Editing a minibinder against GldH

A phenylalanine in a surface loop marks this site on the gliding motility lipoprotein GldH from Chitinophagaceae, with a second phenylalanine on a nearby strand. The binder is a 74-residue minibinder with three helices. All structures and binding effects here are model predictions, and experiments might show something different.

Target sequence: MKAYLPLKNYGFIFVAIMGISTWLAACTRLDVFEKNTVIPNNQWSFALQPAVDFVIADTTASYNVFIVLRHTDAYRYNNLWLNVGTQAPGDKTRFNKFELVLGTDATGWQGTGMDDIWEVRKLITNGPVRFNKAGNYRFTLAQIMRENPLPNIMSVGIRVEKAR

Starting binder: QEPSDEELDEFMSEDMDLFIQYLKLIKENGGALPDDLAELLENEENLSEEEKYEYSRDYLKENFQIFQRFQQQQ

Predicted starting complex, target first:
Amino acid sequence: MKAYLPLKNYGFIFVAIMGISTWLAACTRLDVFEKNTVIPNNQWSFALQPAVDFVIADTTASYNVFIVLRHTDAYRYNNLWLNVGTQAPGDKTRFNKFELVLGTDATGWQGTGMDDIWEVRKLITNGPVRFNKAGNYRFTLAQIMRENPLPNIMSVGIRVEKAR
Amino acid sequence: QEPSDEELDEFMSEDMDLFIQYLKLIKENGGALPDDLAELLENEENLSEEEKYEYSRDYLKENFQIFQRFQQQQ
Repeated sequence: MKAYLPLKNYGFIFVAIMGISTWLAACTRLDVFEKNTVIPNNQWSFALQPAVDFVIADTTASYNVFIVLRHTDAYRYNNLWLNVGTQAPGDKTRFNKFELVLGTDATGWQGTGMDDIWEVRKLITNGPVRFNKAGNYRFTLAQIMRENPLPNIMSVGIRVEKAR
Repeated sequence: QEPSDEELDEFMSEDMDLFIQYLKLIKENGGALPDDLAELLENEENLSEEEKYEYSRDYLKENFQIFQRFQQQQ
């Protein structure tokens, strides 16, 4: 008796699962990429330079590029200096330095806090930008503070969003 | 904060081996090197010190300070 009852109910469940899967596939077309690298033991050394690769297919769209950072309350500076390497398809890597302001003595930490952990997304593009070549792009992230290893950094990454 | 020509000349004479070790650490930690430096590491044993510098020159102009800070902690 038990075997045929589950089979009949599985037909209805199968249709429901397919409907949900179709909806989820449509949602994945939000054109957002994010990859973060965990910093071992919250100690970011000069030689730890995470690489992030992503693919651009639509050279007519504009994008916003962010650095995503997670740090603890114990981070000792109001800023973070980064040397960001960027490599477009077929091009040499170019480097740009960025100062991320993470907070002030007057206003505290920027971003979203939970417990003793803060997450910030810092725009590094000057308004939406177009990627002129289709293909793989590579970003590298190096901390260039004067302290090595730099304590209290939990993760760092790149987020790329198609601009609306 | 580009290095001076004098700093680059001192680098070529004194610091190349440590720089190569620094590049290897970047790769070992899951990083990625610009193509010129990846080629340098693949051909290290076949290159003179001057040739190694030529592969490194563009990178050093943008990254000399962080290498110097790494060096100071060794």

Edits are always on the binder. Each mutant is built from and compared with the reference, the best design so far, which at first is the starting binder.

1. Tyr22Arg + Asp36Trp. Tyr22, in helix 1, rests on target Ala47 and hydrogen-bonds to Gln49; Asp36, in helix 2, forms a salt bridge with target Lys92. Once these edits are introduced, predicted binding becomes much weaker. The mutant has no reliable placement on the target. Losing the aromatic packing, the charge pair or both could be responsible.

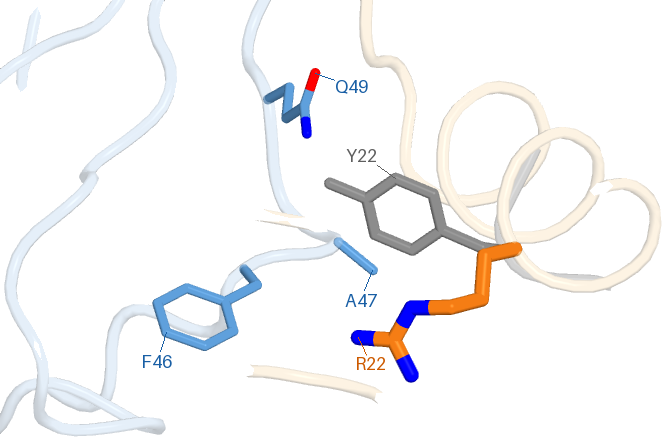
Tyr22Arg laid onto the reference pose near target Phe46, Ala47 and Gln49, with the old side chain gray, the new one orange and target residues blue. Each close-up shows one of several predicted models, with close polar atoms joined by dashes; the text goes by what most predictions agree on, which may be fewer bonds.

2. Glu2Pro + Asn29Gln. Glu2, in the N-terminal loop, has no lasting target contact, while Asn29 in helix 1 lies against target Leu48. With these on the binder, computed binding is up, and the mutant becomes the reference. Pro2 stays off the interface. Gln29 packs against target Ala47 as well as Leu48 and hydrogen-bonds to the Leu48 backbone. Its extra methylene plausibly gives the amide the reach it needs, though Pro2 may also contribute.

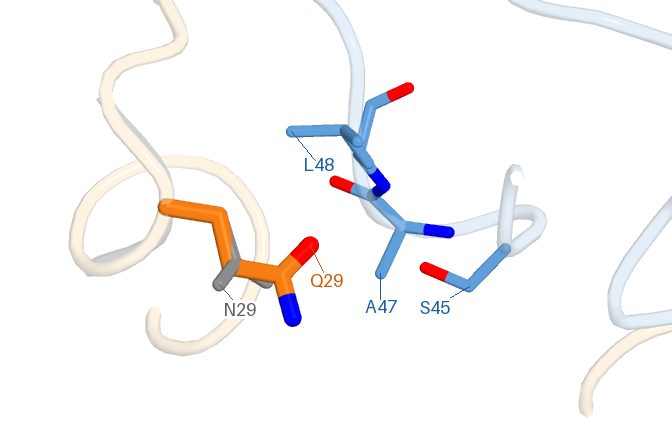
Asn29Gln beside target Ser45, Ala47 and Leu48.

3. Pro2Glu + Leu25Val + Gln29Asn + Arg69Gln. Two edits undo the previous step. Leu25 touches target Ala47, and Arg69, in helix 3, lies on target Phe46 and hydrogen-bonds to the Ile144 backbone, close to the positive Arg146. On evaluation, this mutant is predicted to bind far more weakly than the reference. No dependable complex emerges. The reversions and the shorter side chains at 25 and 69 may all cost contact.

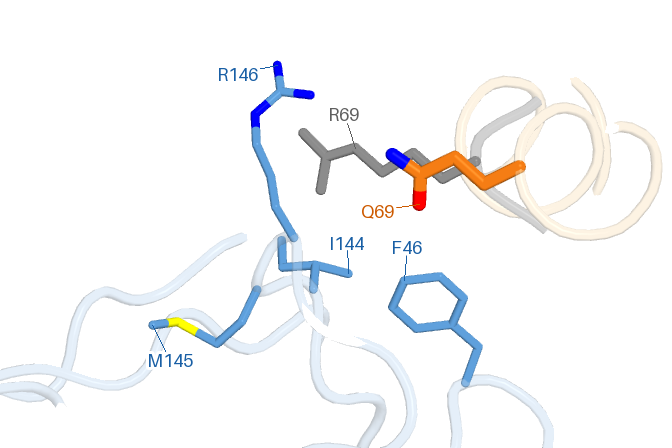
Arg69Gln with target Phe46, Ile144, Met145 and Arg146.

4. Asn46Glu + Glu62Asp. Binder Asn46, in helix 2, is off the interface; Glu62, in helix 3, packs against target Phe95 and hydrogen-bonds to its backbone. In the model, the pair appears to boost binding, and both edits join the reference. Asp62 still touches Phe95, and its own backbone now hydrogen-bonds to target Asn83. The shorter acid may let the helix sit closer to the strands, although an indirect effect of Glu46, still without contact, remains possible.

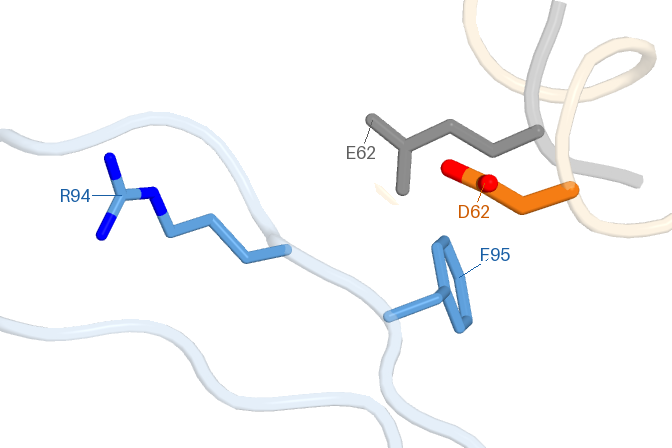
Glu62Asp beside target Arg94 and Phe95.

5. Gly31Arg + Ala32Val + Phe70Asn + Gln73Phe. In the loop after helix 1, Gly31 grazes target Gln49 and Ala51, and Ala32 meets target Arg138. In helix 3, Phe70 brushes target Phe46, and Gln73 hydrogen-bonds to target Asn148. The substitutions sharply reduce predicted affinity. The binding arrangement becomes uncertain; a crowded loop and the loss of the Gln73 amide are both plausible causes.

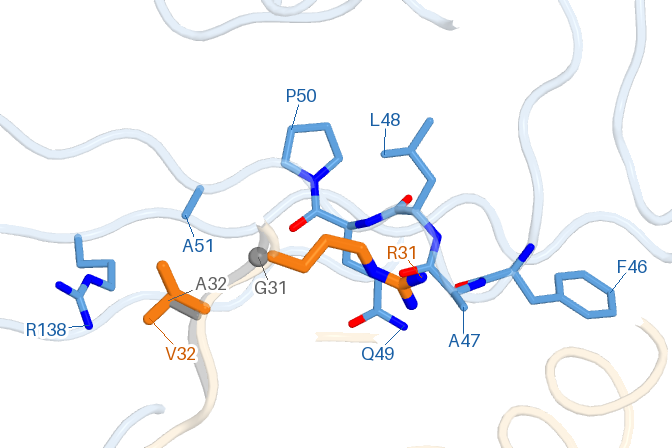
Gly31Arg + Ala32Val laid onto the reference pose near target Gln49, Ala51 and Arg138.

6. Arg57Phe + Gln65Phe. Neither of these helix 3 residues holds a steady target contact. If both edits are introduced, binding is expected to weaken greatly. The model cannot place the mutant reliably, and direct contacts do not explain why. Aromatic rings at probably exposed positions may disturb the binder itself.

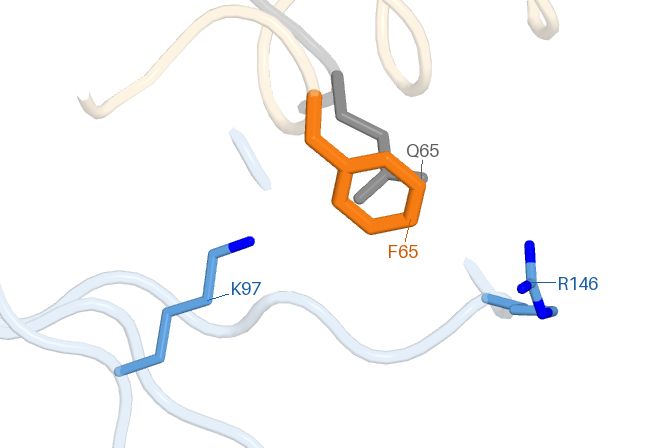
Gln65Phe with target Lys97 and Arg146.

7. Gly31Gln + Arg69Gln. Gly31 skims target Gln49 and Ala51. Arg69 now packs against target Phe46 and Arg146 and hydrogen-bonds to the Ile144 and Met145 backbone. Once edited, the design becomes a far weaker binder in the prediction, with no settled position. Glutamine removes the like charge near Arg146, but probably cannot match arginine's reach to the backbone carbonyls. Replacing the flexible glycine may also hurt.

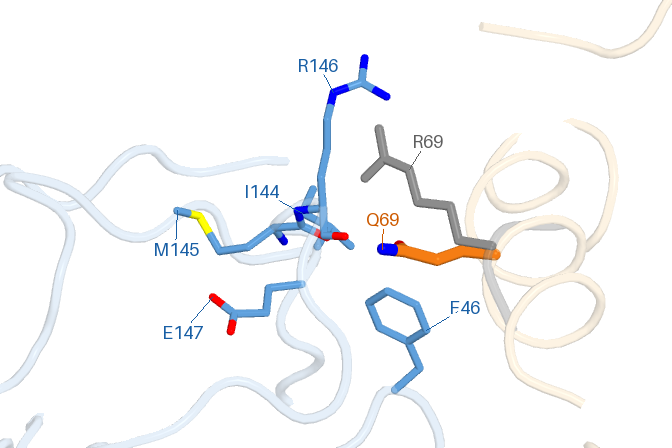
Arg69Gln laid onto the reference pose near target Phe46, Ile144, Met145 and Arg146.

8. Ser4Thr + Tyr22Phe + Leu25Glu + Ala38Asp. Tyr22 and Leu25 both rest on target Ala47, and Tyr22 hydrogen-bonds to target Gln49. Ser4, near the N-terminus, and Ala38, in helix 2, lie outside the interface. With these on the binder, predicted binding is up, and this mutant becomes the reference. Phe22 gives up the hydrogen bond but packs against target Phe46 as well as Ala47. Glu25 only grazes Ala47, Gln29 loses its bond to the target backbone, and Thr4 and Asp38 make no steady contact. Ring-to-ring packing may outweigh the losses, but no edit is isolated.

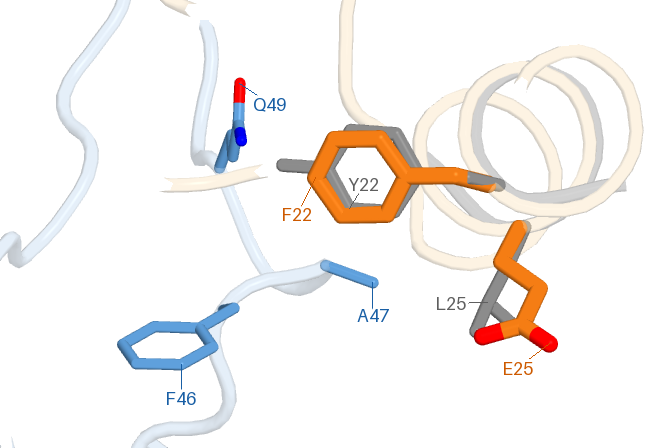
Tyr22Phe + Leu25Glu beside target Phe46, Ala47 and Gln49.

9. Phe22Ser + Ile26Met + Gly31His + Asp62Gln. Phe22 and Ile26 together cover target Phe46, Ala47 and Gln49, with Gly31 at the edge; Asp62 touches target Phe95 and bonds through its backbone to Asn83 and Lys97. The substitutions greatly reduce modelled affinity. No clear binding mode remains. Serine is probably too small to replace the ring, though any of the four could contribute.

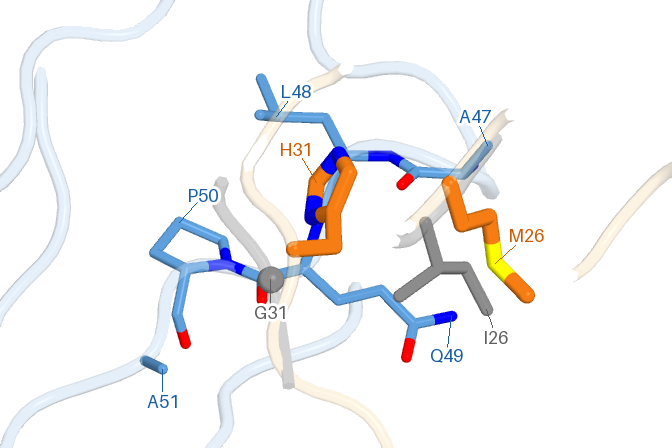
Ile26Met + Gly31His laid onto the reference pose near target Ala47, Gln49 and Ala51.

10. Gln65Phe + Gln72Glu. In helix 3, Gln65 lightly touches target Arg146, and Gln72 has no steady partner. If these edits are introduced, binding is predicted to weaken substantially. Phe65 merely brushes target Ile144, and Glu72 stays out of contact. Such small contact changes do not account for the drop.

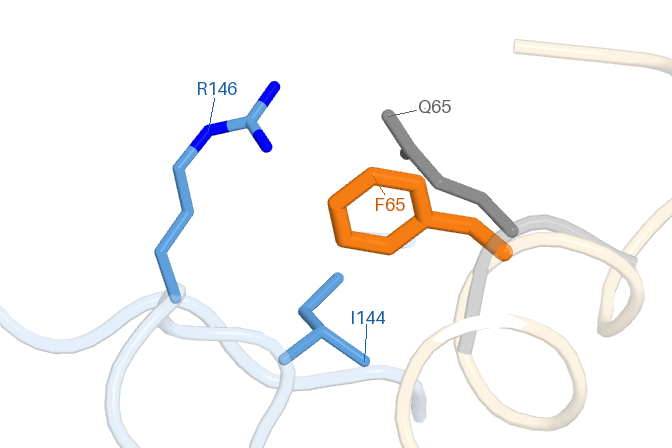
Gln65Phe near target Ile144 and Arg146.

11. Gln65Phe + Arg69Tyr. Both old residues meet target Arg146, and Arg69 also holds target Phe46 and the Ile144 and Met145 backbone. On evaluation, the mutant is computed to bind much more weakly than the reference. Phe65 packs against Ile144 and Arg146. Tyr69 keeps the packing and hydrogen-bonds to Arg146, but the backbone bonds disappear. Binder Glu25, Gln29 and Asp36 regain earlier contacts, while Phe22 leaves target Phe46. The new contacts seem a poor exchange for those lost.

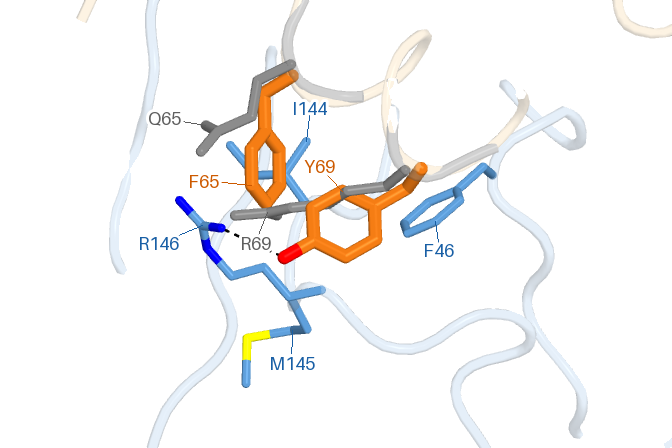
Gln65Phe + Arg69Tyr with target Phe46, Ile144, Met145 and Arg146.

12. Asp35Ala + Ile66Leu + Arg69Tyr + Gln73Met. Asp35, in helix 2, hydrogen-bonds to target Gln87. Ile66 sits on target Phe46 and Ile144, while Arg69 and Gln73 bond to the target loop spanning Ile144 to Asn148. In the model, the set appears to compromise binding severely. No trustworthy complex results, perhaps because several polar anchors change at once.

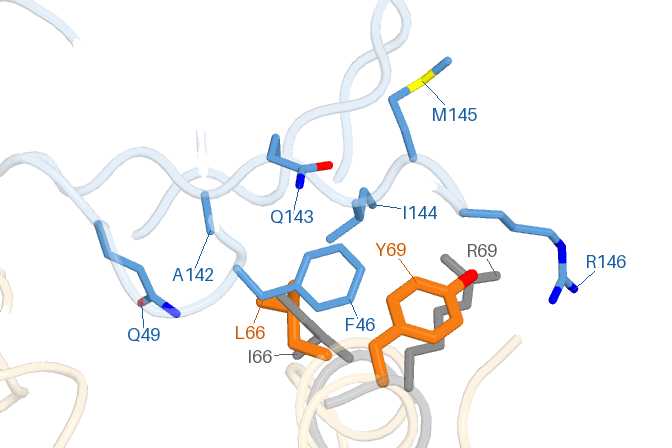
Ile66Leu + Arg69Tyr near target Phe46, Ile144, Met145 and Arg146.

13. Lys61Arg + Gln65Phe. Lys61, in helix 3, is off the interface, and Gln65 just reaches target Arg146. Once these are introduced, the design becomes a weaker binder by prediction. Neither new side chain keeps a target contact, although binder Glu25 now rests on target Ala47. The cause is unclear, but the loss is milder than in the earlier Phe65 mutants, suggesting that the accompanying edits matter too.

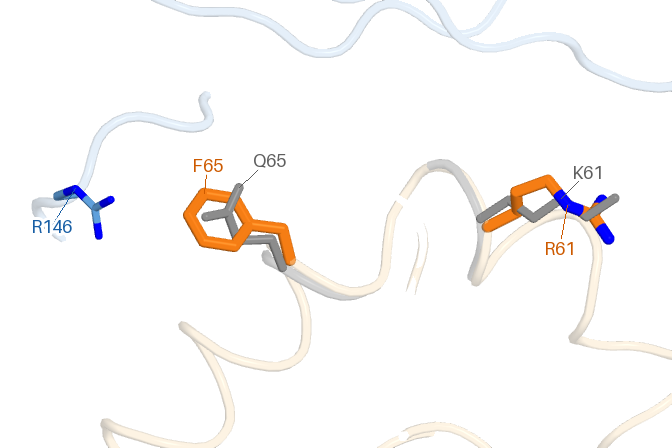
Lys61Arg + Gln65Phe with target Arg146.

14. Ile26Leu + Asp58His + Gln65Ile + Arg69Phe. Ile26 lies on target Ala47 and Gln49, and Asp58 pairs with target Lys92. Gln65 borders the target loop whose backbone Arg69 holds. With these on the binder, predicted binding is far down against the reference. Its position on the target is unresolved. Phenylalanine's ring cannot donate arginine's hydrogen bonds, and histidine lacks the negative charge for the salt bridge; either could matter.

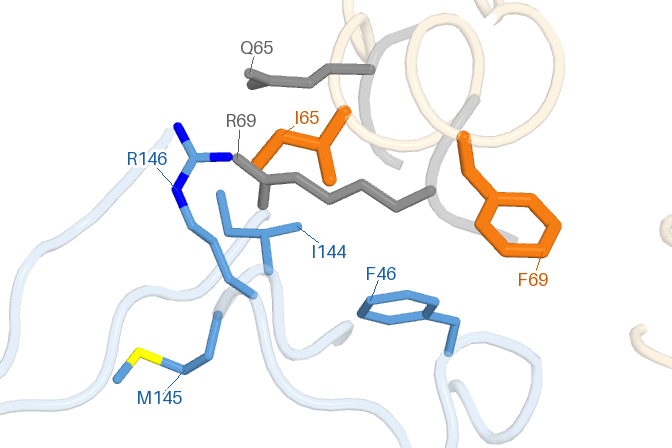
Gln65Ile + Arg69Phe laid onto the reference pose near target Phe46, Ile144, Met145 and Arg146.

15. Phe67Met + Arg69Tyr. Phe67, in helix 3, has no steady target contact; Arg69 bonds to the backbone of target Ile144 and Met145. On evaluation, this mutant is expected to bind far more weakly. The binder shifts, and Tyr69 lies against target Phe46 and Asn148 without hydrogen bonds. Binder Ala32 moves from target Arg138 to Thr93 and Phe95, Pro34 leaves Thr93, and Asp35 loses target Gln87. Losing the arginine anchor, or altering the binder's internal packing at 67, may permit the slide.

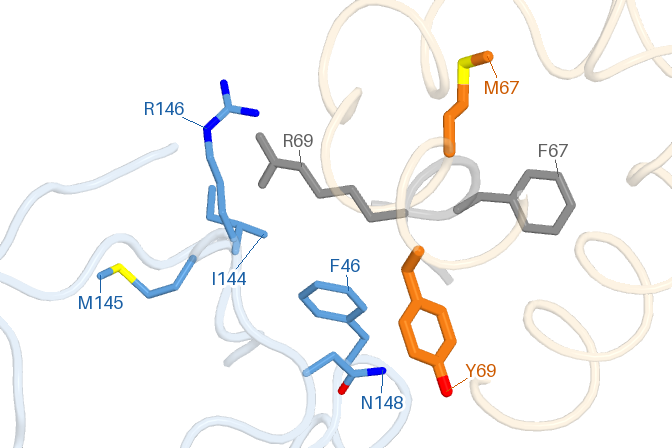
Phe67Met + Arg69Tyr with target Phe46, Arg146 and Asn148.

16. Asp15Asn + Arg69Tyr. Asp15, in helix 1, is outside the interface, while Arg69 bridges target Phe46 and the Ile144 loop. The pair appears to compromise computed binding heavily. Asn15 makes no steady contact. Tyr69 packs against target Phe46 and Arg146 and hydrogen-bonds to the latter, but misses the Ile144 and Met145 backbone. With so mild a partner edit, this suggests that packing alone cannot replace those backbone bonds.

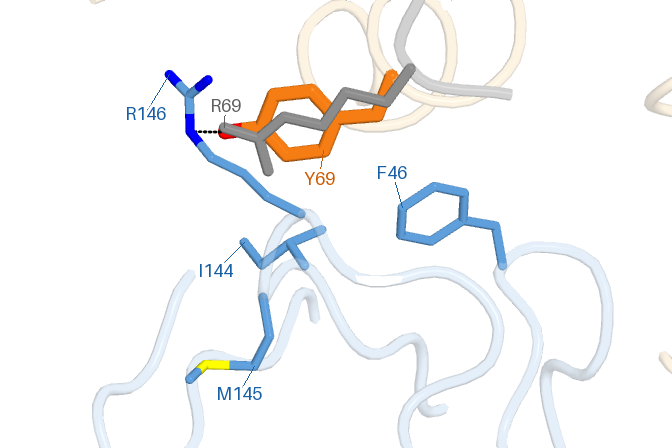
Arg69Tyr beside target Phe46, Ile144, Met145 and Arg146.

17. Pro34Ala + Gln73Glu. Pro34, in the loop before helix 2, rests on target Thr93 and Phe95; Gln73 hydrogen-bonds to the side chain and backbone of target Asn148. The substitutions strongly reduce predicted affinity. The complex is too uncertain to read. Alanine may loosen the loop, and charged glutamate lacks the amide's hydrogen-bond donor.

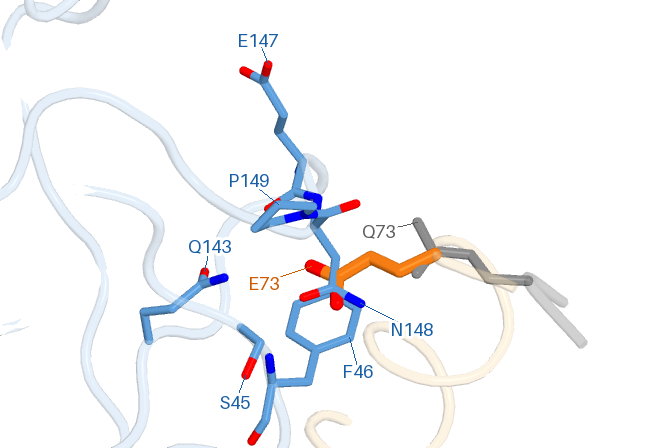
Gln73Glu laid onto the reference pose near target Phe46, Glu147 and Asn148.

18. Gln29Glu + Tyr59Phe. Gln29 touches target Leu48, and Tyr59, in helix 3, lies against target Phe95. If both are introduced, modelled binding weakens greatly. Glu29 packs against target Ala47 and Leu48, and Phe59 stays on Phe95, so the contacts leave the loss unexplained. A charge beside nonpolar residues, or the missing hydroxyl, might be costly.

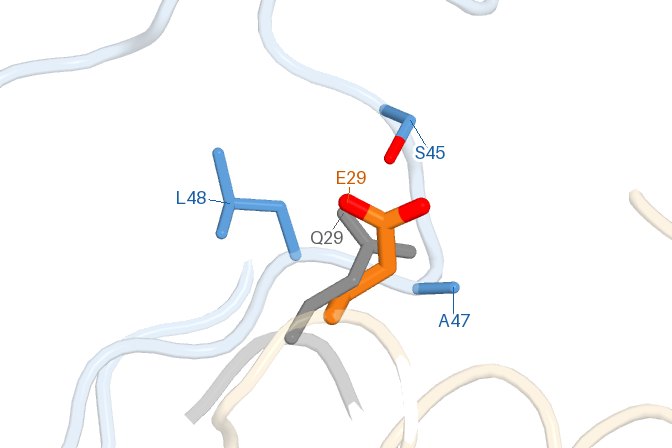
Gln29Glu beside target Ser45, Ala47 and Leu48.

The best design is mutant 8, which carries Glu2Pro + Ser4Thr + Tyr22Phe + Leu25Glu + Asn29Gln + Ala38Asp + Asn46Glu + Glu62Asp. It is predicted to bind far better than the start, with a confidently modelled interface.

Final binder: QPPTDEELDEFMSEDMDLFIQFLKEIKEQGGALPDDLDELLENEEELSEEEKYEYSRDYLKDNFQIFQRFQQQQ

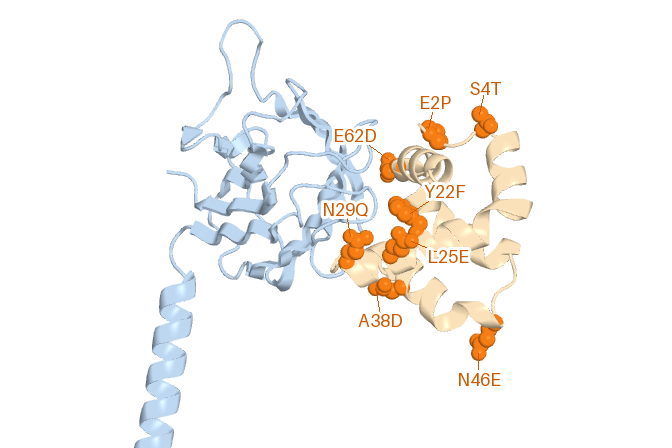
The final complex, with the target pale blue, the binder pale orange and side chains that differ from the start as orange spheres.

The predictions favor a binder that covers both target phenylalanines. Around target Phe46 and its loop, this means an aromatic ring at binder position 22, isoleucines at 26 and 66, and a long neutral amide at 29. Against target Phe95, it means Pro34, Tyr59 and a short acid at 62. Polar contacts complete the interface: binder Asp35, Asp58 and Asn63 meet target Gln87, Lys92 and Asn83, respectively, while Arg69 and Gln73 hold the target backbone at Ile144, Met145 and Asn148.

The predictions most consistently disfavor replacing Arg69, despite the like charge beside it. They also argue against larger residues at binder position 31, hydrophobic ones at 65 and loss of the amide at 73. Every mutant combines edits, so each of these preferences remains an inference.